Editing a nanobody against a Chloroflexota response regulatory domain

The target is a response regulatory domain-containing protein from Chloroflexota: MRHMDDLNPVVLYVEDDPMSREVMNLLLTRRMKLSHVYIWDDNADFANRLASLPHKPDIIFLDIHMEPLDGFAMLDILRGDPAYAKIPVVALTASVMNEEVTLLRTKGFDGALAKPVDQRNFADILRRLLNGEQVWRIT

The starting nanobody, numbered sequentially rather than by an antibody scheme, is: DVQLVESGGGVVQPGGSLRLSCVASGYAVSLLAVGWYRQAPGKEREKVAHISIEGKTEYADSAKGRFTISRDESKNTVYLQMNSLRPEDTAAYYCRALPVRDIDFYWGQGTLVTVSS

Here is the predicted structure of the unmutated complex.
């Protein structure tokens, strides 16, 4: 098991809300000082952009409610490509309805976090996800 | 502790212009990401415009081409210039800040904009 101080994971985050991107950018790059953080503001051409990244992601965070591809469509693309099929994929959602949580689990997400992300616990959550744990922090 | 005070709201006819101000105190505006939001009666609060710490701007589709967000460091203020105003722009307008060092959101108390003939 790796401690968070030793980790420098490659993180991809796909989110169309600028304030949500700002929170994650500050958490990942300034607080946690990660070196390889990719934050996308749209998902047009998702598969080609993914293949063009300089570093393959170790973990992917998806805002579920985006266009033209929702989070489930992006997950299907990831799971259908052997290069990305085993990467942890975590949903970020403003919705906390039990039906949505059940759908996220059954569709194969490795976790879900409610927006806004809890900055005090995020480093521990990231460590657990990278170690293969599923994390469901919806409330 | 960041305090935000909005001003510049008022009553204007369709096609008119207003400039909203969000004056920050307790923190340098250059170290804040700032968004403008609005809430019409009976509606949910919605994003209007955003300026990142680095100065990158983004706008809601309803605001593109009509509204401009900007920052004036000498007055520690973020502006929202609203042109070509429409009745559907009627709302309470709020600024929200995210400081670089303290990842917590701060809201102003709002300024009312009414667009009516």
């Amino acid at each position: 098991m790796r401690h968070m101080d030793d980790l420098n994971p490659v993180v991809l985050y796909v989110e169309d809300d600028p304030m949500s991107r700002e929170v994650m950018n500050l958490l990942l790059t300034r607080r946690m000082k990660l070196s390889h953080v990719y934050i996308w503001d749209d998902n047009a051409d998702f598969a080609n952009r993914l293949a063009s990244l300089p570093h393959k992601p170790d973990i992917i965070f998806l805002d579920i409610h985006m266009e033209p591809l929702d989070g489930f469509a992006m997950l299907d693309i990831l799971r259908g490509d052997p290069a990305y099929a085993k990467i942890p994929v975590v949903a970020l959602t403003a919705s906390v309805m039990n039906e949505e949580v059940t759908l996220l689990r059954t569709k194969g997400f490795d976790g879900a976090l409610a927006k806004p992300v809890d900055q005090r616990n995020f480093a521990d959550i990231l460590r657990r996800l990278l170690n293969g744990e599923q994390v469901w922090r919806i409330t | 502790d960041v305090q935000l005070v909005e001003s510049g709201g008022g009553v204007v006819q369709p096609g008119g212009s207003l400039r909203l101000s969000c004056v920050a105190s307790g923190y340098a505006v250059s170290l804040l990401a700032v968004g403008w939001y609005r809430q019409a009666p009976g509606k949910e609060r919605e994003k209007v415009a955003h300026i990142s710490i680095e100065g990158k701007t983004e706008y809601a589709d309803s605001a593109k081409g009509r509204f401009t967000i900007s920052r004036d460091e000498s007055k520690n203020t973020v502006y929202l210039q609203m042109n070509s105003l429409r009745p559907e722009d009627t709302a309470a307008y709020y600024c929200r800040a995210l400081p670089v060092r303290d990842i917590d959101f701060y809201w102003g108390q709002g300024t009312l904009v009414t667009v009516s003939s």

Every structure and every change in binding here is a computed prediction, not a measurement.

Round 1. Does F105Y impair binding of the starting nanobody, the first baseline?

Result: Yes, predicted binding is impaired. In CDR3, the binder's Phe105 rests against the target's Met19 and Val23. Tyrosine adds a hydroxyl that probably suits this nonpolar patch poorly, and the variant has no reliable pose. The edit is dropped.

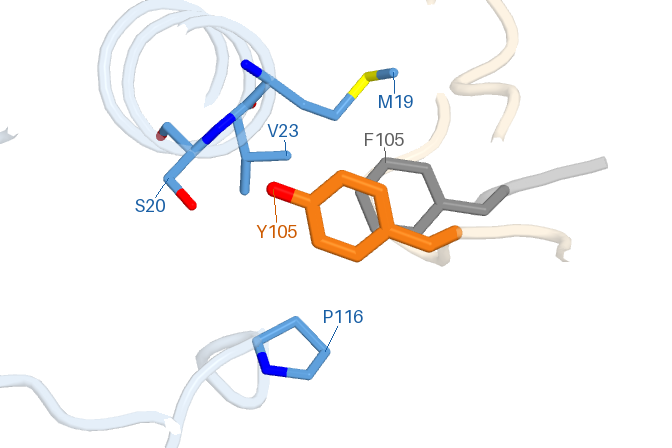
F105Y, with the old side chain gray, the new one orange, and target Met19, Ser20, Val23 and Pro116 blue. Only one of the repeated predictions is pictured each time, with dashes for its possible hydrogen bonds; the description keeps to bonds found in a majority of the models.

Round 2. For the H50I variant, in which direction does binding move, if any?

Result: Sharply downward, by prediction. The binder's His50, in CDR2, lies against the target's Pro18 and Met19. Branched, nonpolar isoleucine may be unable to reproduce the fit of that flat, polar ring. The baseline stands.

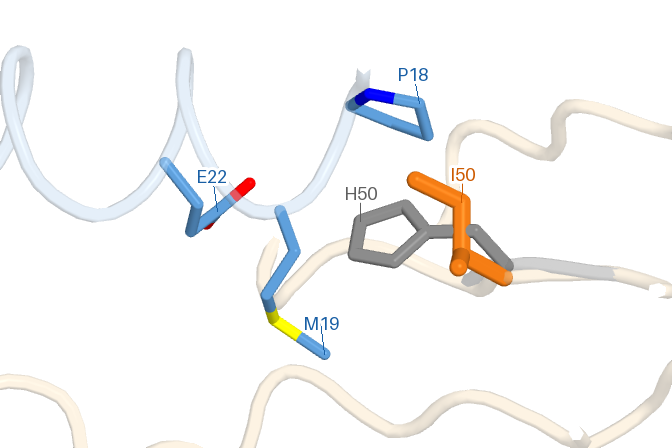
H50I overlaid on the baseline's pose, with target Pro18, Met19 and Glu22.

Round 3. Is I103T likely to hurt the interaction?

Result: Yes, it is predicted to hurt badly. Ile103 in CDR3 touches the target's Val23, Leu26, Leu27, Arg31 and Gln119, and makes a backbone hydrogen bond with Gln119. Smaller, more polar threonine probably covers this largely hydrophobic surface less well. Isoleucine stays.

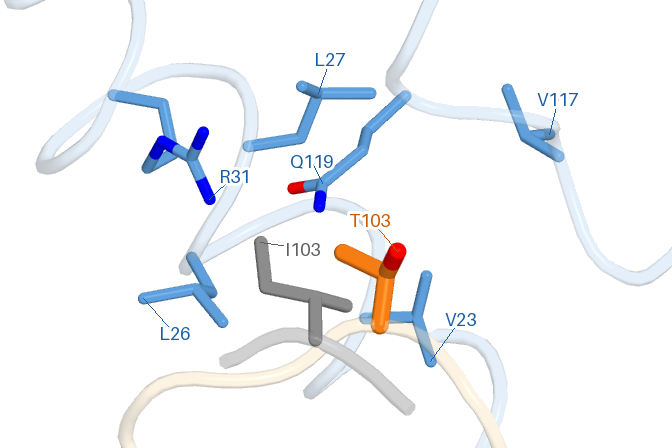
I103T among target Val23, Leu26, Leu27, Arg31 and Gln119.

Round 4. Does the A33K variant retain less affinity than the baseline?

Result: Yes, its predicted affinity is far lower. Ala33 in CDR1 sits against the target's Glu22. Lysine offers a complementary charge, but its length may be too much for so close an approach. The edit is discarded.

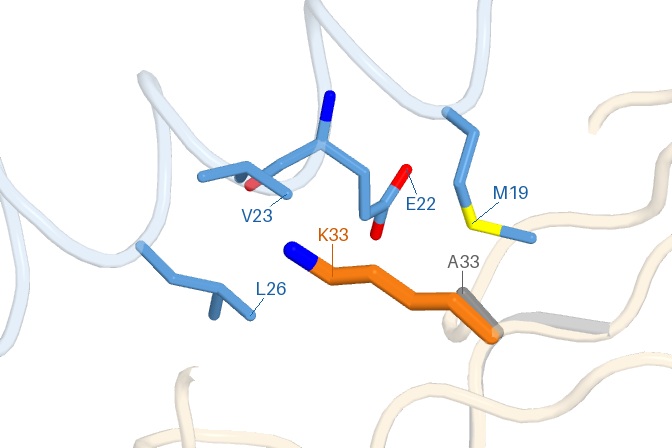
A33K overlaid on the baseline's pose, with target Met19, Glu22, Val23 and Leu26.

Round 5. Is H50W a gain-of-affinity edit?

Result: No, it greatly reduces computed affinity, and the binder keeps His50. Tryptophan preserves a flat ring but may be too large beside the target's Pro18 and Met19. Taken with H50I, this suggests that histidine's size and polarity suit the site.

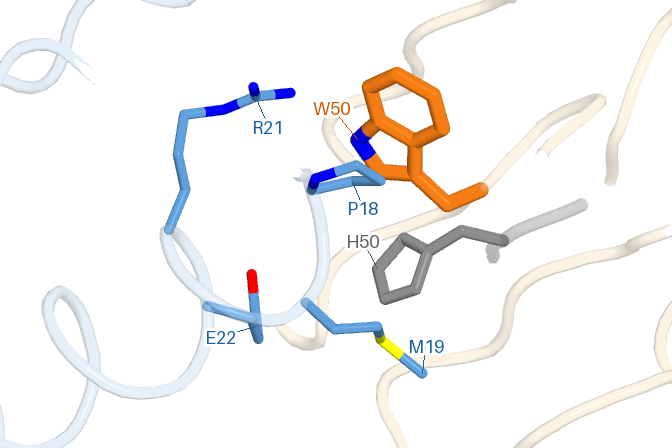
H50W beside target Pro18, Met19, Arg21 and Glu22.

Round 6. Does E58D impair binding to the target?

Result: Yes, modelled binding is severely impaired. Glu58 in CDR2 leans on the target's Pro18 and forms a salt bridge with its Arg21, despite the like charge of its Asp41 nearby. Aspartate keeps the charge but is one carbon shorter, so reach probably matters. Glutamate stays.

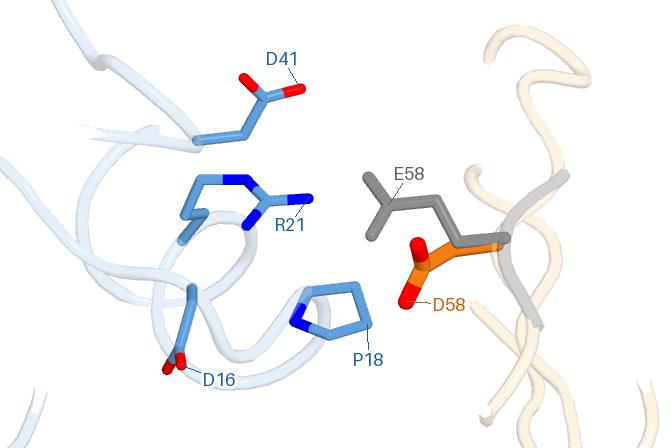
E58D overlaid on the baseline's pose, with target Pro18, Arg21 and Asp41.

Round 7. For the I103R variant, what is the direction of any change in binding?

Result: Steeply downward in the prediction, so the baseline holds. Arginine brings a long, charged side chain where the binder's Ile103 meets the target's Val23, Leu26 and Leu27. As with threonine, lost hydrophobic contact is a plausible cause.

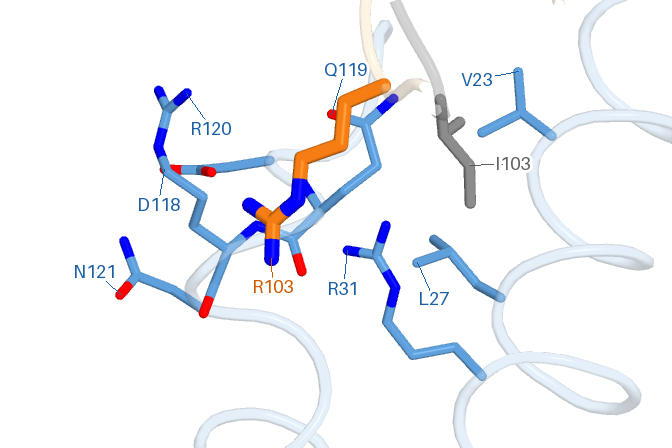
I103R overlaid on the baseline's pose, with target Val23, Leu27, Arg31 and Gln119.

Round 8. Are I53L, L98T and I103T together likely to hurt the interaction?

Result: Yes, they are expected to hurt it, and none is kept. The binder's Ile53 touches target Leu26 and makes a backbone hydrogen bond with target Glu22, while the binder's Leu98 covers target Met19, Glu22, Val23 and Leu26. The two threonines probably thin the hydrophobic contact, but the variant cannot be placed with confidence. Why the set costs less than I103T alone is unexplained.

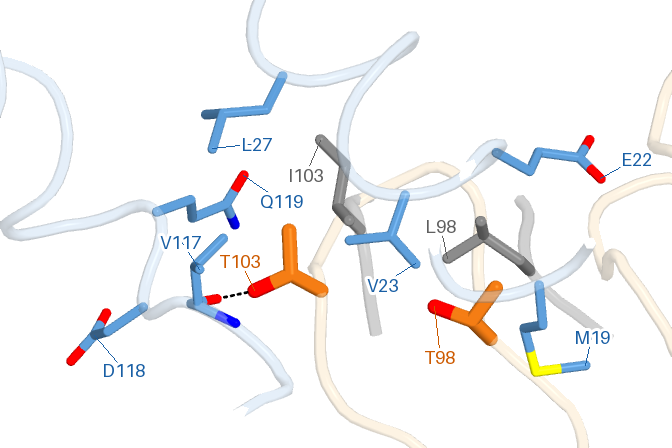
I103T and L98T with target Met19, Glu22, Val23, Leu27 and Gln119.

Round 9. Does the variant with L31A, A33S and S52N retain less affinity than the baseline?

Result: No, it is predicted to hold more, and it becomes the baseline. The binder's Ser33 now hydrogen-bonds to the target's Glu22, which alanine only touched. Before and after, binder position 31 has no steady contact and position 52 merely grazes Glu22.

Elsewhere, the target's Asp17 gains a hydrogen bond from the binder's Tyr37 and a salt bridge from the binder's Arg96, while binder Lys47 bonds to the backbone of target Asp16. The binder's Ile53 and Leu98 leave target Leu26, and its Glu54 is no longer near the like-charged Glu22. A better polar network may explain the gain, though no single edit can be credited.

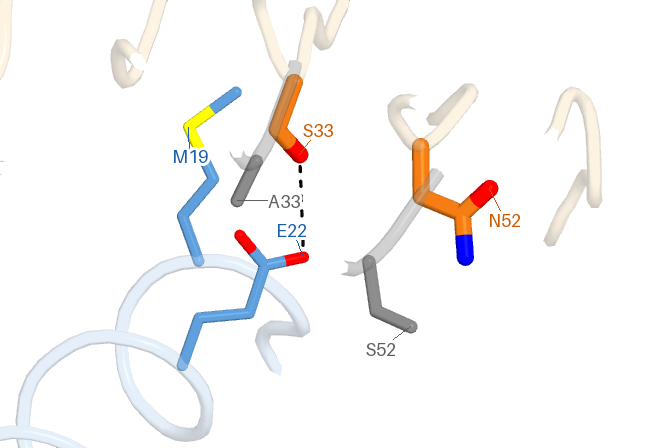
A33S and S52N with target Met19 and Glu22.

Round 10. Is the combination of H50K, R96K and A97S a gain in affinity?

Result: No, computed affinity falls greatly, and the set is dropped. All three binder positions border the target's Met19: His50 and Arg96 press on it, and Ala97 brushes it. Arg96 also pairs with target Asp17. The earlier His50 edits make H50K a suspect, but its share cannot be separated.

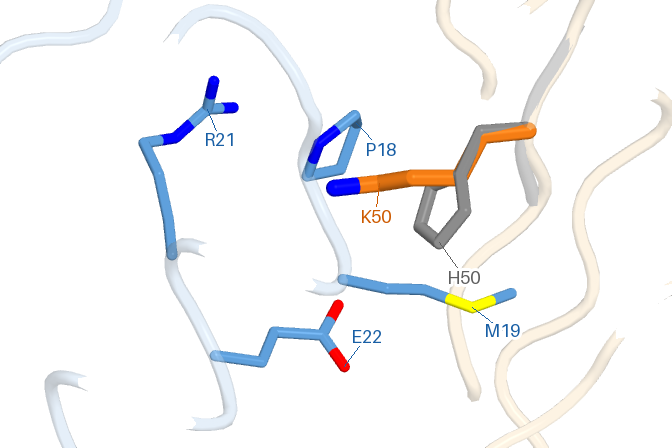
H50K overlaid on the baseline's pose, with target Pro18, Met19, Arg21 and Glu22.

Round 11. Does N52L impair binding of this nanobody?

Result: Yes, predicted binding is far weaker, so asparagine stays. The binder's Asn52 only skims the target's Glu22, too little contact to explain such a loss. Serine and asparagine are both compact and polar, so bulkier, nonpolar leucine may be unwelcome beside that carboxylate.

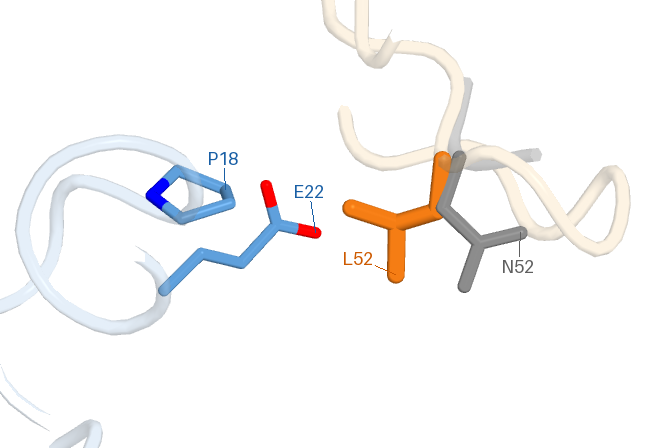
N52L near target Pro18 and Glu22.

Round 12. For the variant with R101E and D102E, which way does binding move, if at all?

Result: Upward: modelled binding improves, and both edits join the baseline. Arg101 in CDR3 sits near the target's Arg30, positive against positive. Glu101 instead forms a salt bridge with Arg30 and a backbone hydrogen bond with target Arg31. Binder position 102 makes only glancing contact either way. Relief of repulsion is a likely reason, although the two edits are not tested apart.

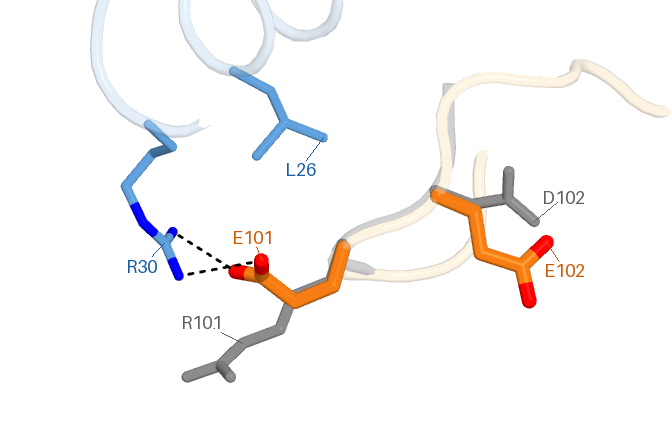
R101E and D102E with target Leu26 and Arg30.

Round 13. Would P99L be likely to hurt the interaction?

Result: No, it is predicted to help, and it is carried forward. Neither proline nor leucine at binder position 99 steadily touches the target. However, the binder's Val100 gains contact with target Leu26 and a backbone hydrogen bond with target Arg30, and binder Ile103 settles against target Arg31. The binder's Arg96 and Glu101 lose their salt bridges, and Glu101 its bond to Arg31. Removing proline's backbone constraint may let CDR3 seat itself better.

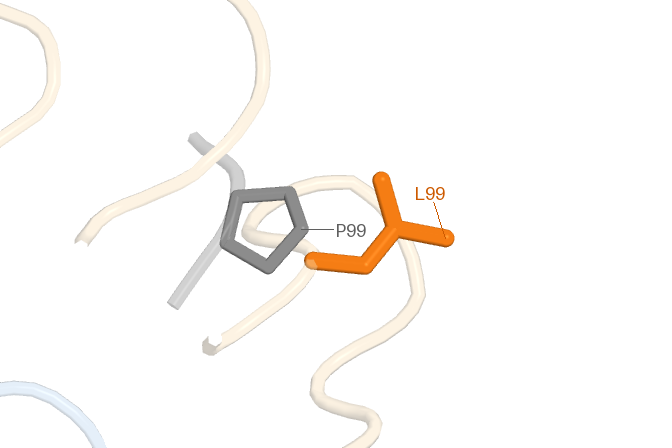
P99L, with no target residue close enough to draw.

Round 14. Does the F105L variant retain less affinity than the baseline?

Result: No, its computed affinity is higher, and it becomes the baseline. The binder's Leu105 touches the target's Met19, Val23 and Pro116, just as Phe105 does by this stage, while binder Ile103 loses contact with target Arg31. These contacts do not explain the gain. Alongside F105Y, it suggests that the patch prefers a smaller, fully nonpolar side chain.

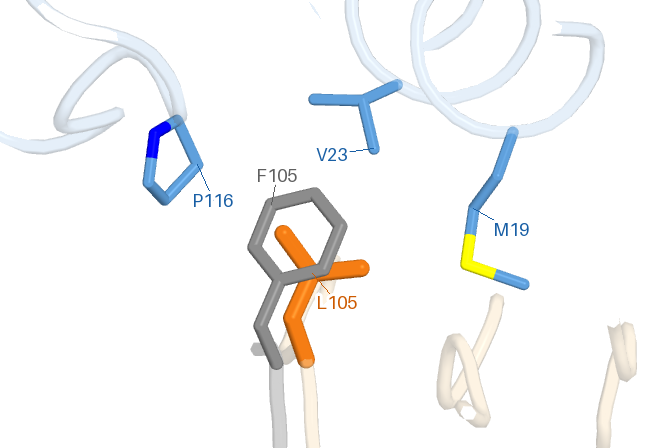
F105L with target Met19, Val23 and Pro116.

Round 15. Is G55L a gain-of-affinity edit?

Result: No, predicted affinity is about the same. Neither glycine nor leucine at this CDR2 position makes lasting contact with the target, so the added side chain probably has nothing to engage. The baseline is unchanged.

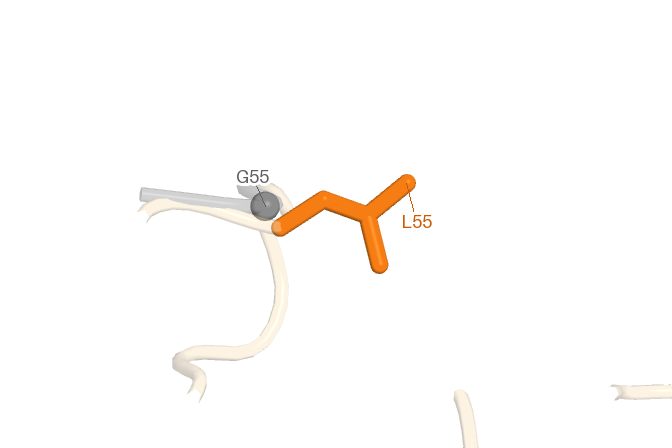
G55L, with no target residue near enough to show.

Round 16. Do V34M and E102D together impair binding?

Result: No, modelled binding is left essentially intact, and neither edit is adopted. Binder position 34 only brushes the target's Met19 as either residue. Binder position 102 keeps the backbone hydrogen bond it now makes with target Gln119, which probably depends little on side-chain length. A new salt bridge from binder Lys47 to target Asp16 brings no evident net benefit.

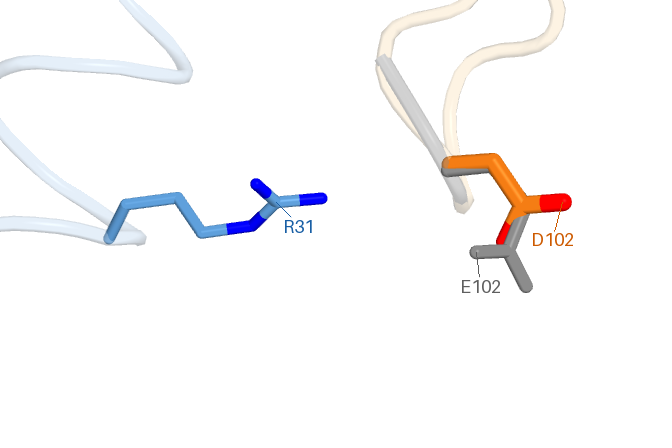
E102D with target Arg31.

The best design carries L31A, A33S, S52N, P99L, R101E, D102E and F105L. Its interface is confidently modelled, and it is predicted to bind far better than the start: DVQLVESGGGVVQPGGSLRLSCVASGYAVSALSVGWYRQAPGKEREKVAHINIEGKTEYADSAKGRFTISRDESKNTVYLQMNSLRPEDTAAYYCRALLVEEIDLYWGQGTLVTVSS

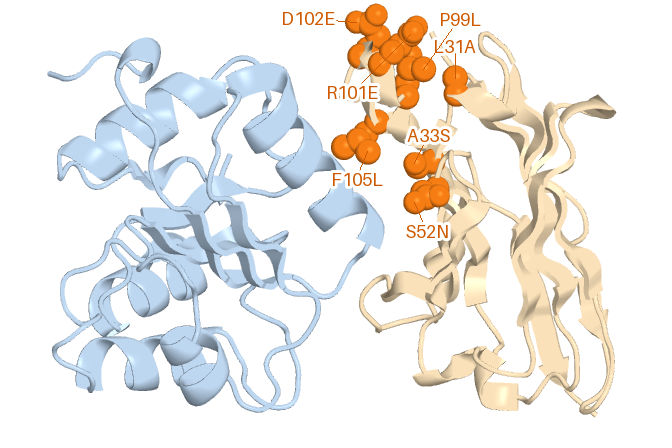
The whole final complex, with the target pale blue, the binder pale orange, and side chains that differ from the start as orange spheres.

The predictions favor a binder that covers the target's Met19, Val23, Leu26 and Pro116 with aliphatic side chains, supplied here by Leu98, Val100, Ile103 and Leu105 of CDR3. That loop also makes backbone hydrogen bonds with the target's Arg30 and Gln119. It fares better with leucine than proline at position 99, and probably without a positive charge at 101.

Beside that patch, the predictions favor closely fitted polar groups. The binder's Ser33 and His50 hydrogen-bond to target Glu22, with His50 also resting on target Pro18 and Met19. The binder's Glu58 reaches target Arg21, and its framework residues Tyr37 and Lys47 bond to the target's Asp17 and Asp16 backbone, respectively.

On the binder, the predictions argue against replacing His50, shortening Glu58, placing lysine at 33 or leucine at 52, and adding polarity at 103 or 105.